# Editing a nanobody against an X8 domain from Artemisia annua

The surface this nanobody covered, on an X8 domain-containing protein from Artemisia annua, combined helical segments with loops bearing both greasy and polar side chains. All structures and binding outcomes here were computed, and none was measured.

Target: MIIEQDKRWCVSRSQTPASKLQQVLDNVCARLDCKEILPGGSCYAPNNYINHGSYAIDLDYRVNNVCDASYATITNKDPSFETCVYP

Starting nanobody: QVQLQESGGGLVQAGGSLRLSCAASGQTLSNYYTGWFRQAPGKEREFVALIYPSGSNTYYADSVQGRFTISRDNAETTVYLQMNSLKPEDTAVYYCAALRWVTDSGGALKIYWGQGTQVTVSS

A model of the two together, with the target as the first chain:
Amino acid sequence: MIIEQDKRWCVSRSQTPASKLQQVLDNVCARLDCKEILPGGSCYAPNNYINHGSYAIDLDYRVNNVCDASYATITNKDPSFETCVYP
Amino acid sequence: QVQLQESGGGLVQAGGSLRLSCAASGQTLSNYYTGWFRQAPGKEREFVALIYPSGSNTYYADSVQGRFTISRDNAETTVYLQMNSLKPEDTAVYYCAALRWVTDSGGALKIYWGQGTQVTVSS
Repeated sequence: MIIEQDKRWCVSRSQTPASKLQQVLDNVCARLDCKEILPGGSCYAPNNYINHGSYAIDLDYRVNNVCDASYATITNKDPSFETCVYP
Repeated sequence: QVQLQESGGGLVQAGGSLRLSCAASGQTLSNYYTGWFRQAPGKEREFVALIYPSGSNTYYADSVQGRFTISRDNAETTVYLQMNSLKPEDTAVYYCAALRWVTDSGGALKIYWGQGTQVTVSS
């Protein structure tokens, strides 16, 4: 039976190249508010592409309903952790 | 690689104002988030203010919101921090920083630091 949450997130696949995640970050953060993955933000740590890239991917998913299966995947498991709340 | 040099620090009375400057050399700042951090004695370096690469968006720590203003010149070589209504708690070494995501060396948000300039606010 269904025991999963209703909400969905879009996050990076584990094998997505850093160069792709940099392109995603540059594109998303030029258009949307990425303050949470910048220093002082609740999602800044850990400072790596998987964390920052997944946050940016999910931000674009939330705002524009974009989730590109070539480098990202939809999950019903909340990827939030510690002080970091994914949108 | 971008190099940053701060200036404009000094001693000021509480309630006063001070303007910090950060000159970039090597590159313009158009591809960097740019901003200011500060470090008081015995404390960790903390975020103060940031301006987006486009120059259109700014972001401030709660402790300085409404009192500090970050801006950037048209040539994108100098970032400023206008500090108004200064408090003794604002006493710190202020560091200019330039930030961008890079793919080399494991990929991360890379921070390029200036040398720092001392701001002392007397009561």

Numbering runs sequentially along each chain, without an antibody scheme. Edited residues always belong to the binder, and the residues they touch belong to the target.

At the start, the binder's CDR1, CDR2 and framework gathered around the target's Leu38 and Pro39, while CDR3 reached across to Gln22, Asn47 and Tyr49. Each variant was built on and compared with the current lead, initially this design.

## 1. Positions 52 and 102

Arginine went in place of CDR2's Tyr52 and proline in place of CDR3's Val102, which had hydrogen-bonded with the target's Cys34 and Tyr49, respectively. Computed binding went down sharply. The pose shifted: Arg52 bonded to the target backbone from Cys29 to Leu32, and Pro102 to Gln22. Either edit could have displaced the binder.

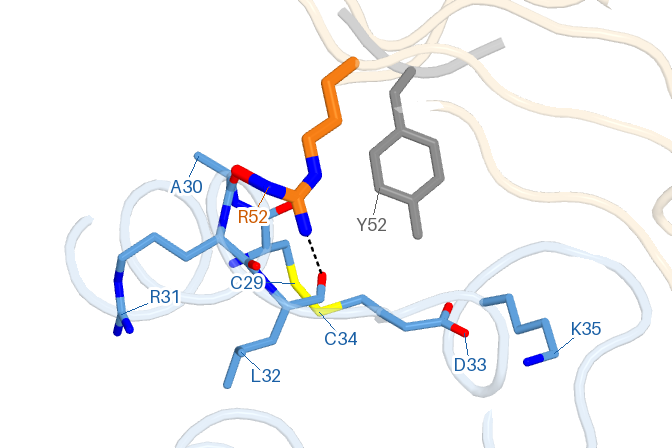
Arginine in place of Tyr52 near target residues Cys29 to Lys35, with the old side chain gray, the new one orange and the target blue. Dashes in these pictures mark polar contacts in a single prediction; the discussion ignores those that don't recur across predictions.

## 2. Positions 50 and 108

This variant had tryptophan in place of Leu50, a CDR2 contact with Leu38, and glutamine in place of CDR3's Ala108, which touched Asn47. It ranked worse. Both larger residues kept those partners, but the binder's Tyr52 lost its bond to Cys34, perhaps through crowding.

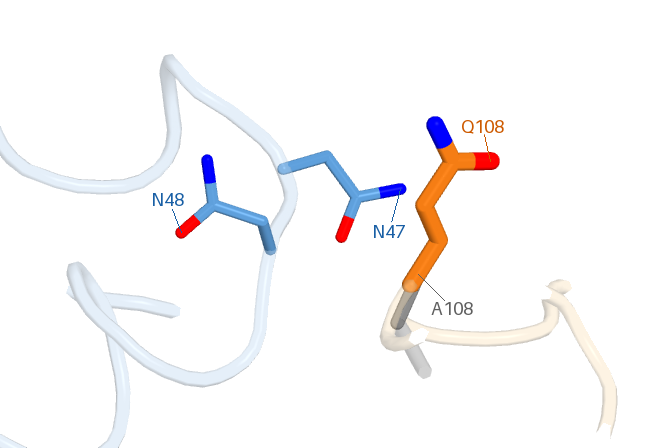
Glutamine in place of Ala108, beside the target's Asn47 and Asn48.

## 3. Position 109

Serine was put in place of CDR3's Leu109, which lay against Pro39 and Tyr44 and bonded to Asn47 through its backbone. The edit was predicted to weaken binding. Serine added hydrogen bonds to Tyr44 and Asn47, but these apparently could not replace leucine's hydrophobic packing.

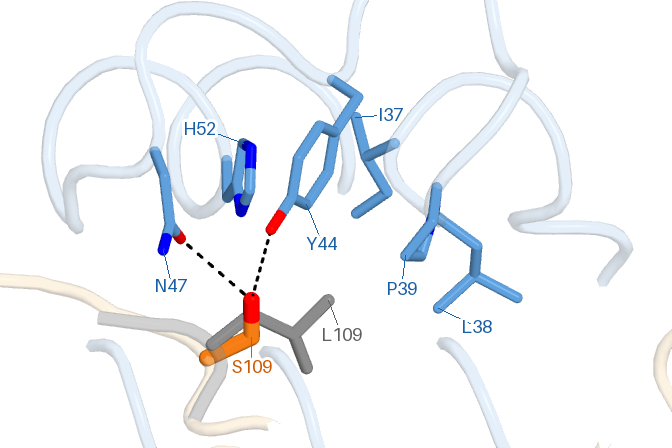
Serine in place of Leu109, near the target's Pro39, Tyr44 and Asn47.

## 4. Position 100

Tryptophan went in place of CDR3's Arg100, which only grazed Gln22. This was predicted to be strongly deleterious. No reliable pose emerged, so contacts offer no explanation, though a bulky ring might have disturbed the loop.

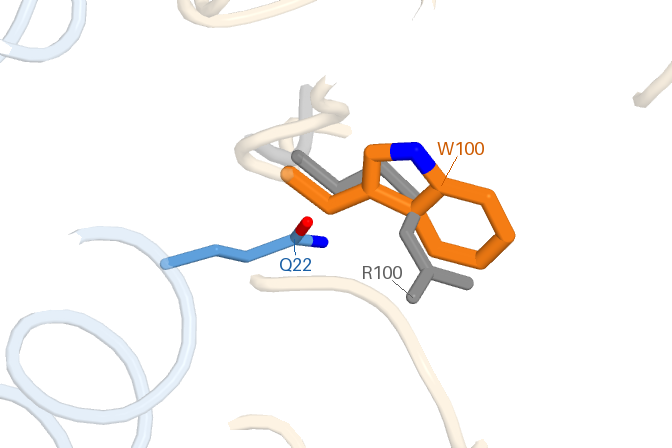
Tryptophan in place of Arg100, with the target's Gln22.

## 5. Positions 33 and 100

Histidine in place of CDR1's Tyr33, which rested on Leu38, was paired with leucine in place of the peripheral Arg100. Computed binding went down. His33 bonded to the backbone of Cys29, Leu100 found no lasting partner, and the binder's Leu99 and Leu109 left Pro39. A looser hold on that hydrophobic patch may have been responsible.

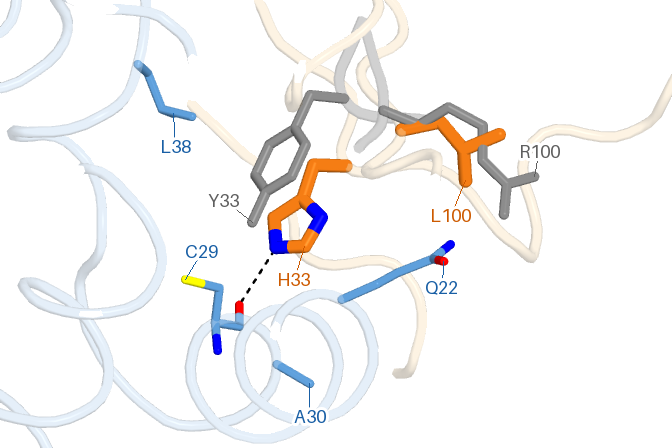
Histidine in place of Tyr33 and leucine in place of Arg100, with the target's Gln22, Cys29 and Leu38.

## 6. Positions 33 and 99

Here lysine stood in place of Tyr33 and arginine in place of CDR3's Leu99, the original residues having covered Leu38 and Pro39. The variant ranked far worse and could not be placed confidently. Burying charges against nonpolar side chains is costly, which may explain it.

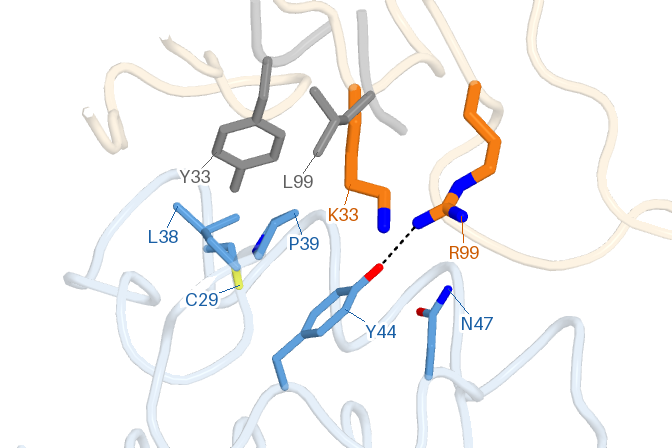
Lysine in place of Tyr33 and arginine in place of Leu99, near the target's Leu38 and Pro39.

## 7. Positions 33 and 103

Isoleucine went in place of Tyr33, Leu38's neighbor, and leucine in place of CDR3's Thr103, which met Ser19, Gln22 and Tyr49. The pair was predicted to weaken binding. Ile33 made no consistent contact, while Leu103 gained Ala18 but lost Tyr49. Either loss could have mattered.

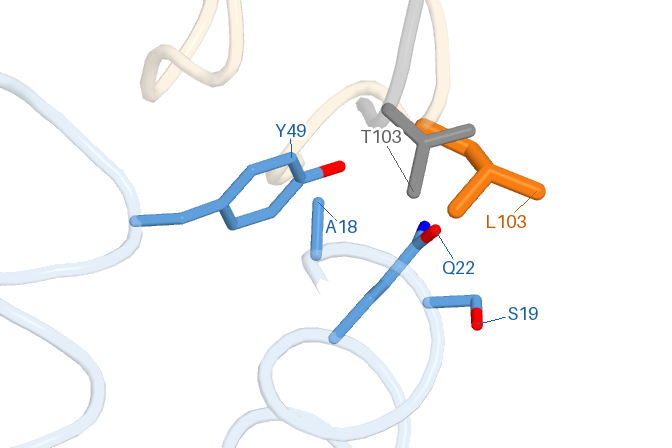
Leucine in place of Thr103, with the target's Ala18, Ser19, Gln22 and Tyr49.

## 8. Position 57

Arginine was put in place of CDR2's Asn57, which had no regular partner. Computed binding went up substantially, and this variant became the current lead. Arg57 lay against Asp33, and the binder's Tyr52 gained a bond to the backbone of Lys35. The long, positive side chain probably reached and complemented the target's acidic Asp33.

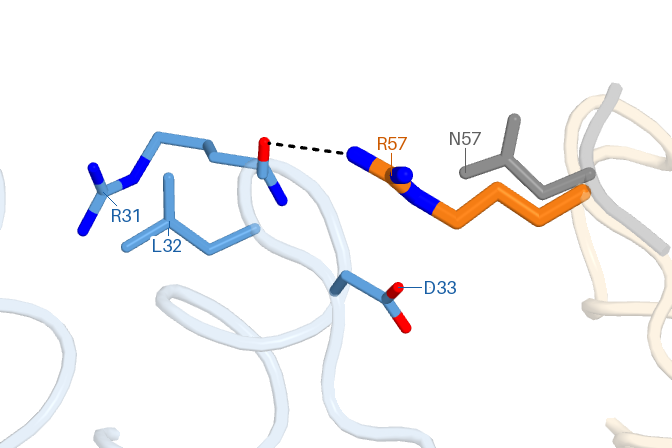
Arginine in place of Asn57, near the target's Arg31, Leu32 and Asp33.

## 9. Position 101

Phenylalanine went in place of CDR3's Trp101, which nestled against Leu25, Ile37 and Leu38, its backbone bonded to Gln22. The variant ranked much worse. Phe101 kept these contacts except Leu38, so the smaller ring may have filled the site less well in this setting.

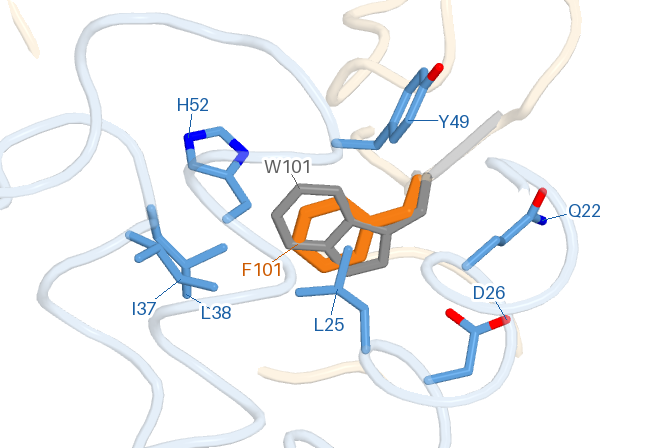
Phenylalanine in place of Trp101, among the target's Gln22, Leu25, Ile37 and Leu38.

## 10. Positions 33 and 109

Tryptophan in place of Tyr33 accompanied proline in place of Leu109, changing contacts with Leu38, Pro39, Tyr44 and Asn47. Computed binding fell steeply, leaving no trustworthy pose. Proline lacks a backbone NH and tryptophan needs extra room, so either could have been disruptive.

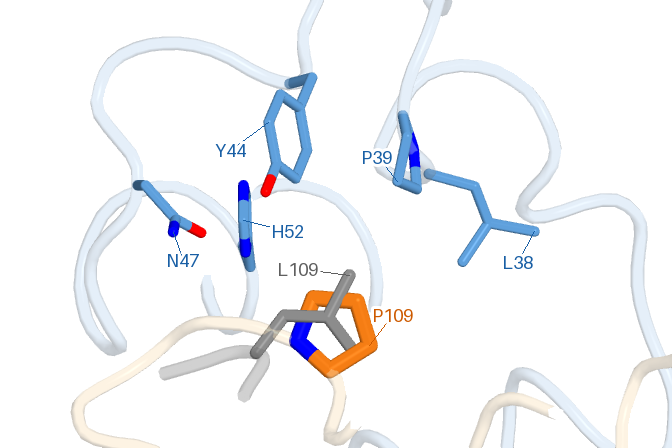
Proline in place of Leu109, near the target's Pro39, Tyr44 and Asn47.

## 11. Positions 101 and 107

Phenylalanine again went in place of Trp101, by Leu25, Ile37 and Leu38, now with aspartate in place of CDR3's Gly107, which skimmed Asn47. The pair was predicted to be beneficial and was carried forward. Phe101 touched Leu25 and His52 and kept the Gln22 bond, while Asp107 settled against Asn47. Since phenylalanine alone had ranked much worse, Asp107 made the difference, possibly by steadying the loop. Aspartate was never tested alongside Trp101.

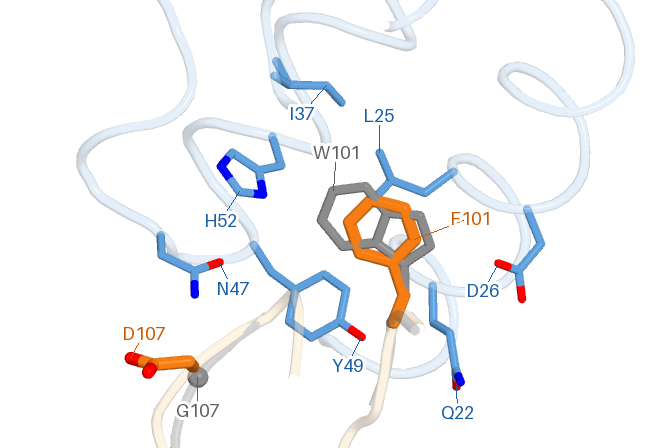
Phenylalanine in place of Trp101 and aspartate in place of Gly107, with the target's Leu25, Asn47 and His52.

## 12. Positions 103 and 107

This variant carried isoleucine in place of Thr103, then touching Ala18, Gln22 and Tyr49, and proline in place of Asp107, beside Asn47. It ranked worse. Those contacts survived and Ile103 added Ser19, leaving the decline unexplained.

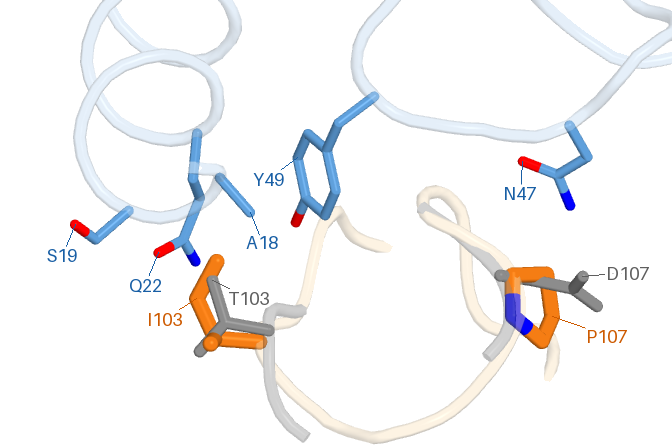
Isoleucine in place of Thr103 and proline in place of Asp107, near the target's Ser19, Gln22 and Asn47.

## 13. Position 100

Lysine went in place of Arg100, which now had no stable target contact. The edit was predicted to be neutral and was not kept. Lysine also stayed clear of the target, and presumably one flexible, positive side chain served like another.

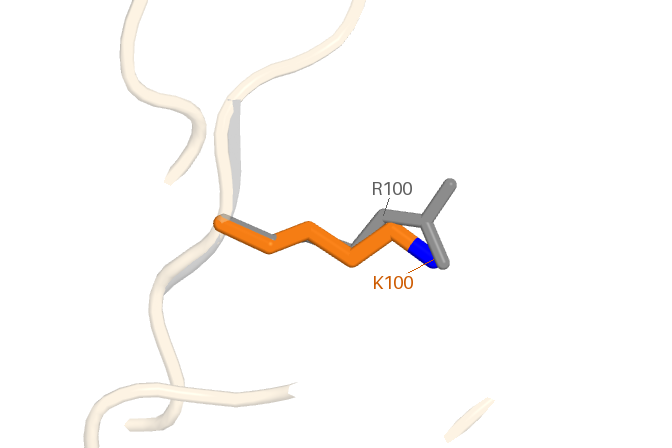
Lysine in place of Arg100, with no target residue close enough to draw.

## 14. Positions 103 and 106

Serine in place of Thr103, adjoining Ala18, Gln22 and Tyr49, came with proline in place of CDR3's Gly106, which brushed Asn47. Together they were predicted to strengthen binding, and both joined the current lead. Ser103 hydrogen-bonded to Gln22, while Pro106 hardly met the target. The binder's backbone bond to Tyr49 moved from Val102 to Ser105, and Phe101 reached Cys29. The new Gln22 bond, a stiffer loop or both may have helped.

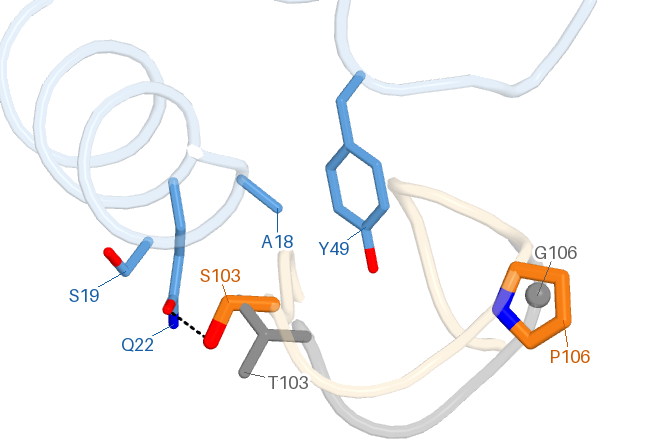
Serine in place of Thr103 and proline in place of Gly106, with the target's Ser19, Gln22 and Tyr49.

## 15. Positions 105 and 109

Phenylalanine went in place of CDR3's Ser105, backbone-bonded to Tyr49, and alanine in place of Leu109, which covered Leu38, Pro39 and Tyr44. Computed binding dropped heavily, and no dependable pose was found. Shrinking the leucine plausibly cost packing, as with serine, although Phe105 could also have contributed.

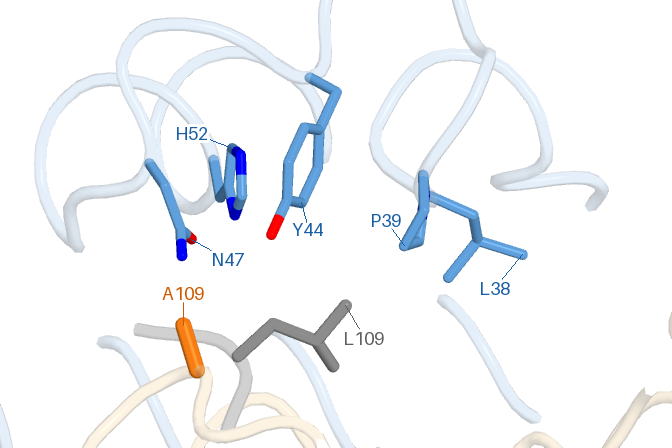
Alanine in place of Leu109, near the target's Leu38, Pro39 and Tyr44.

## 16. Position 104

Alanine was put in place of CDR3's Asp104, which lightly touched Tyr49. The edit was predicted to be deleterious. Ala104 had no persistent contact, the binder's Phe101 lost Cys29, and the Tyr49 bond reverted from Ser105 to Val102. Aspartate may therefore have supported the loop's shape.

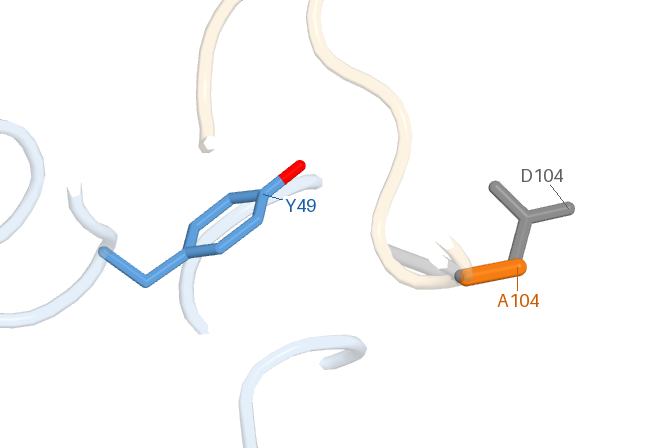
Alanine in place of Asp104, with the target's Tyr49.

## 17. Position 103

Aspartate went in place of Ser103, which touched Ala18 and Ser19 and bonded to Gln22. Computed binding was essentially unchanged, and serine stayed. Asp103 kept the packing, but neither it nor the binder's Phe101 bonded to Gln22. A new backbone bond from the binder's Asp104 to Tyr49 may have compensated.

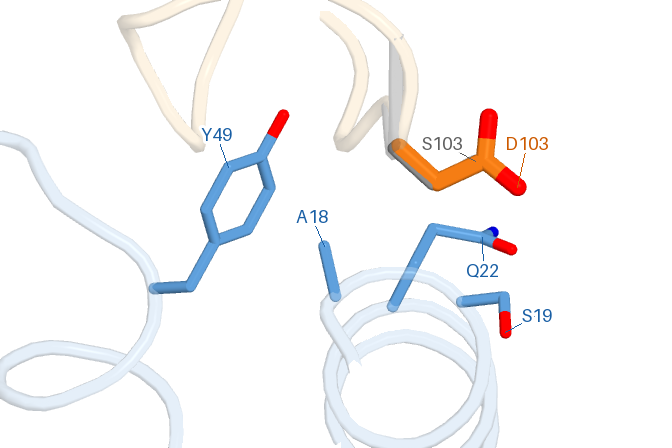
Aspartate in place of Ser103, with the target's Ala18, Ser19, Gln22 and Tyr49.

## What this target wants from a binder

Variant 14 was the best design, carrying Arg57, Phe101, Ser103, Pro106 and Asp107. It ranked far better than the start, with a confidently predicted interface.

Final nanobody: QVQLQESGGGLVQAGGSLRLSCAASGQTLSNYYTGWFRQAPGKEREFVALIYPSGSRTYYADSVQGRFTISRDNAETTVYLQMNSLKPEDTAVYYCAALRFVSDSPDALKIYWGQGTQVTVSS

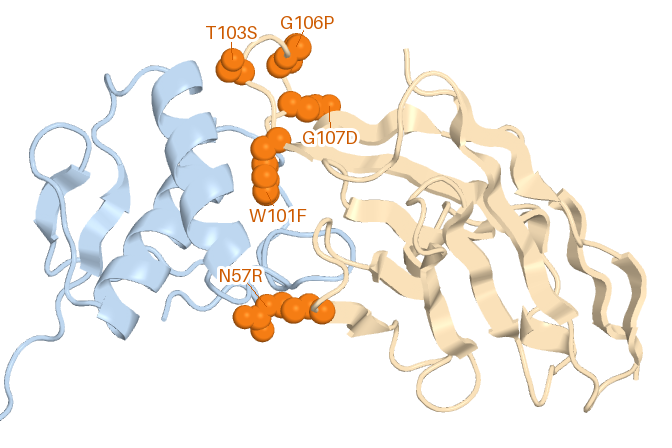
The final complex, with the target pale blue, the binder pale orange and side chains that differ from the start as orange spheres.

The predictions favored aromatic and aliphatic cover for the target's Leu38 and Pro39, supplied by the binder's Tyr33, Phe37, Phe47, Leu50, Tyr59, Leu99 and Leu109. In CDR2, they favored arginine at 57 facing the target's Asp33, with Tyr52 bonding to the adjacent backbone.

In CDR3, the preferred designs held an aromatic ring at 101 against the target's Leu25, with phenylalanine favored only alongside Asp107. Small polar residues suited 103, near the target's Gln22. Asp104 and Pro106 appeared compatible with a loop whose backbone bonded to the target's Asn47 and Tyr49.

The predictions argued against serine at 109, tryptophan at 100 and alanine at 104. Replacing Tyr33, putting charge beside the target's Leu38 and Pro39, and placing larger hydrophobic residues at 103 also ranked worse, though only as parts of paired edits.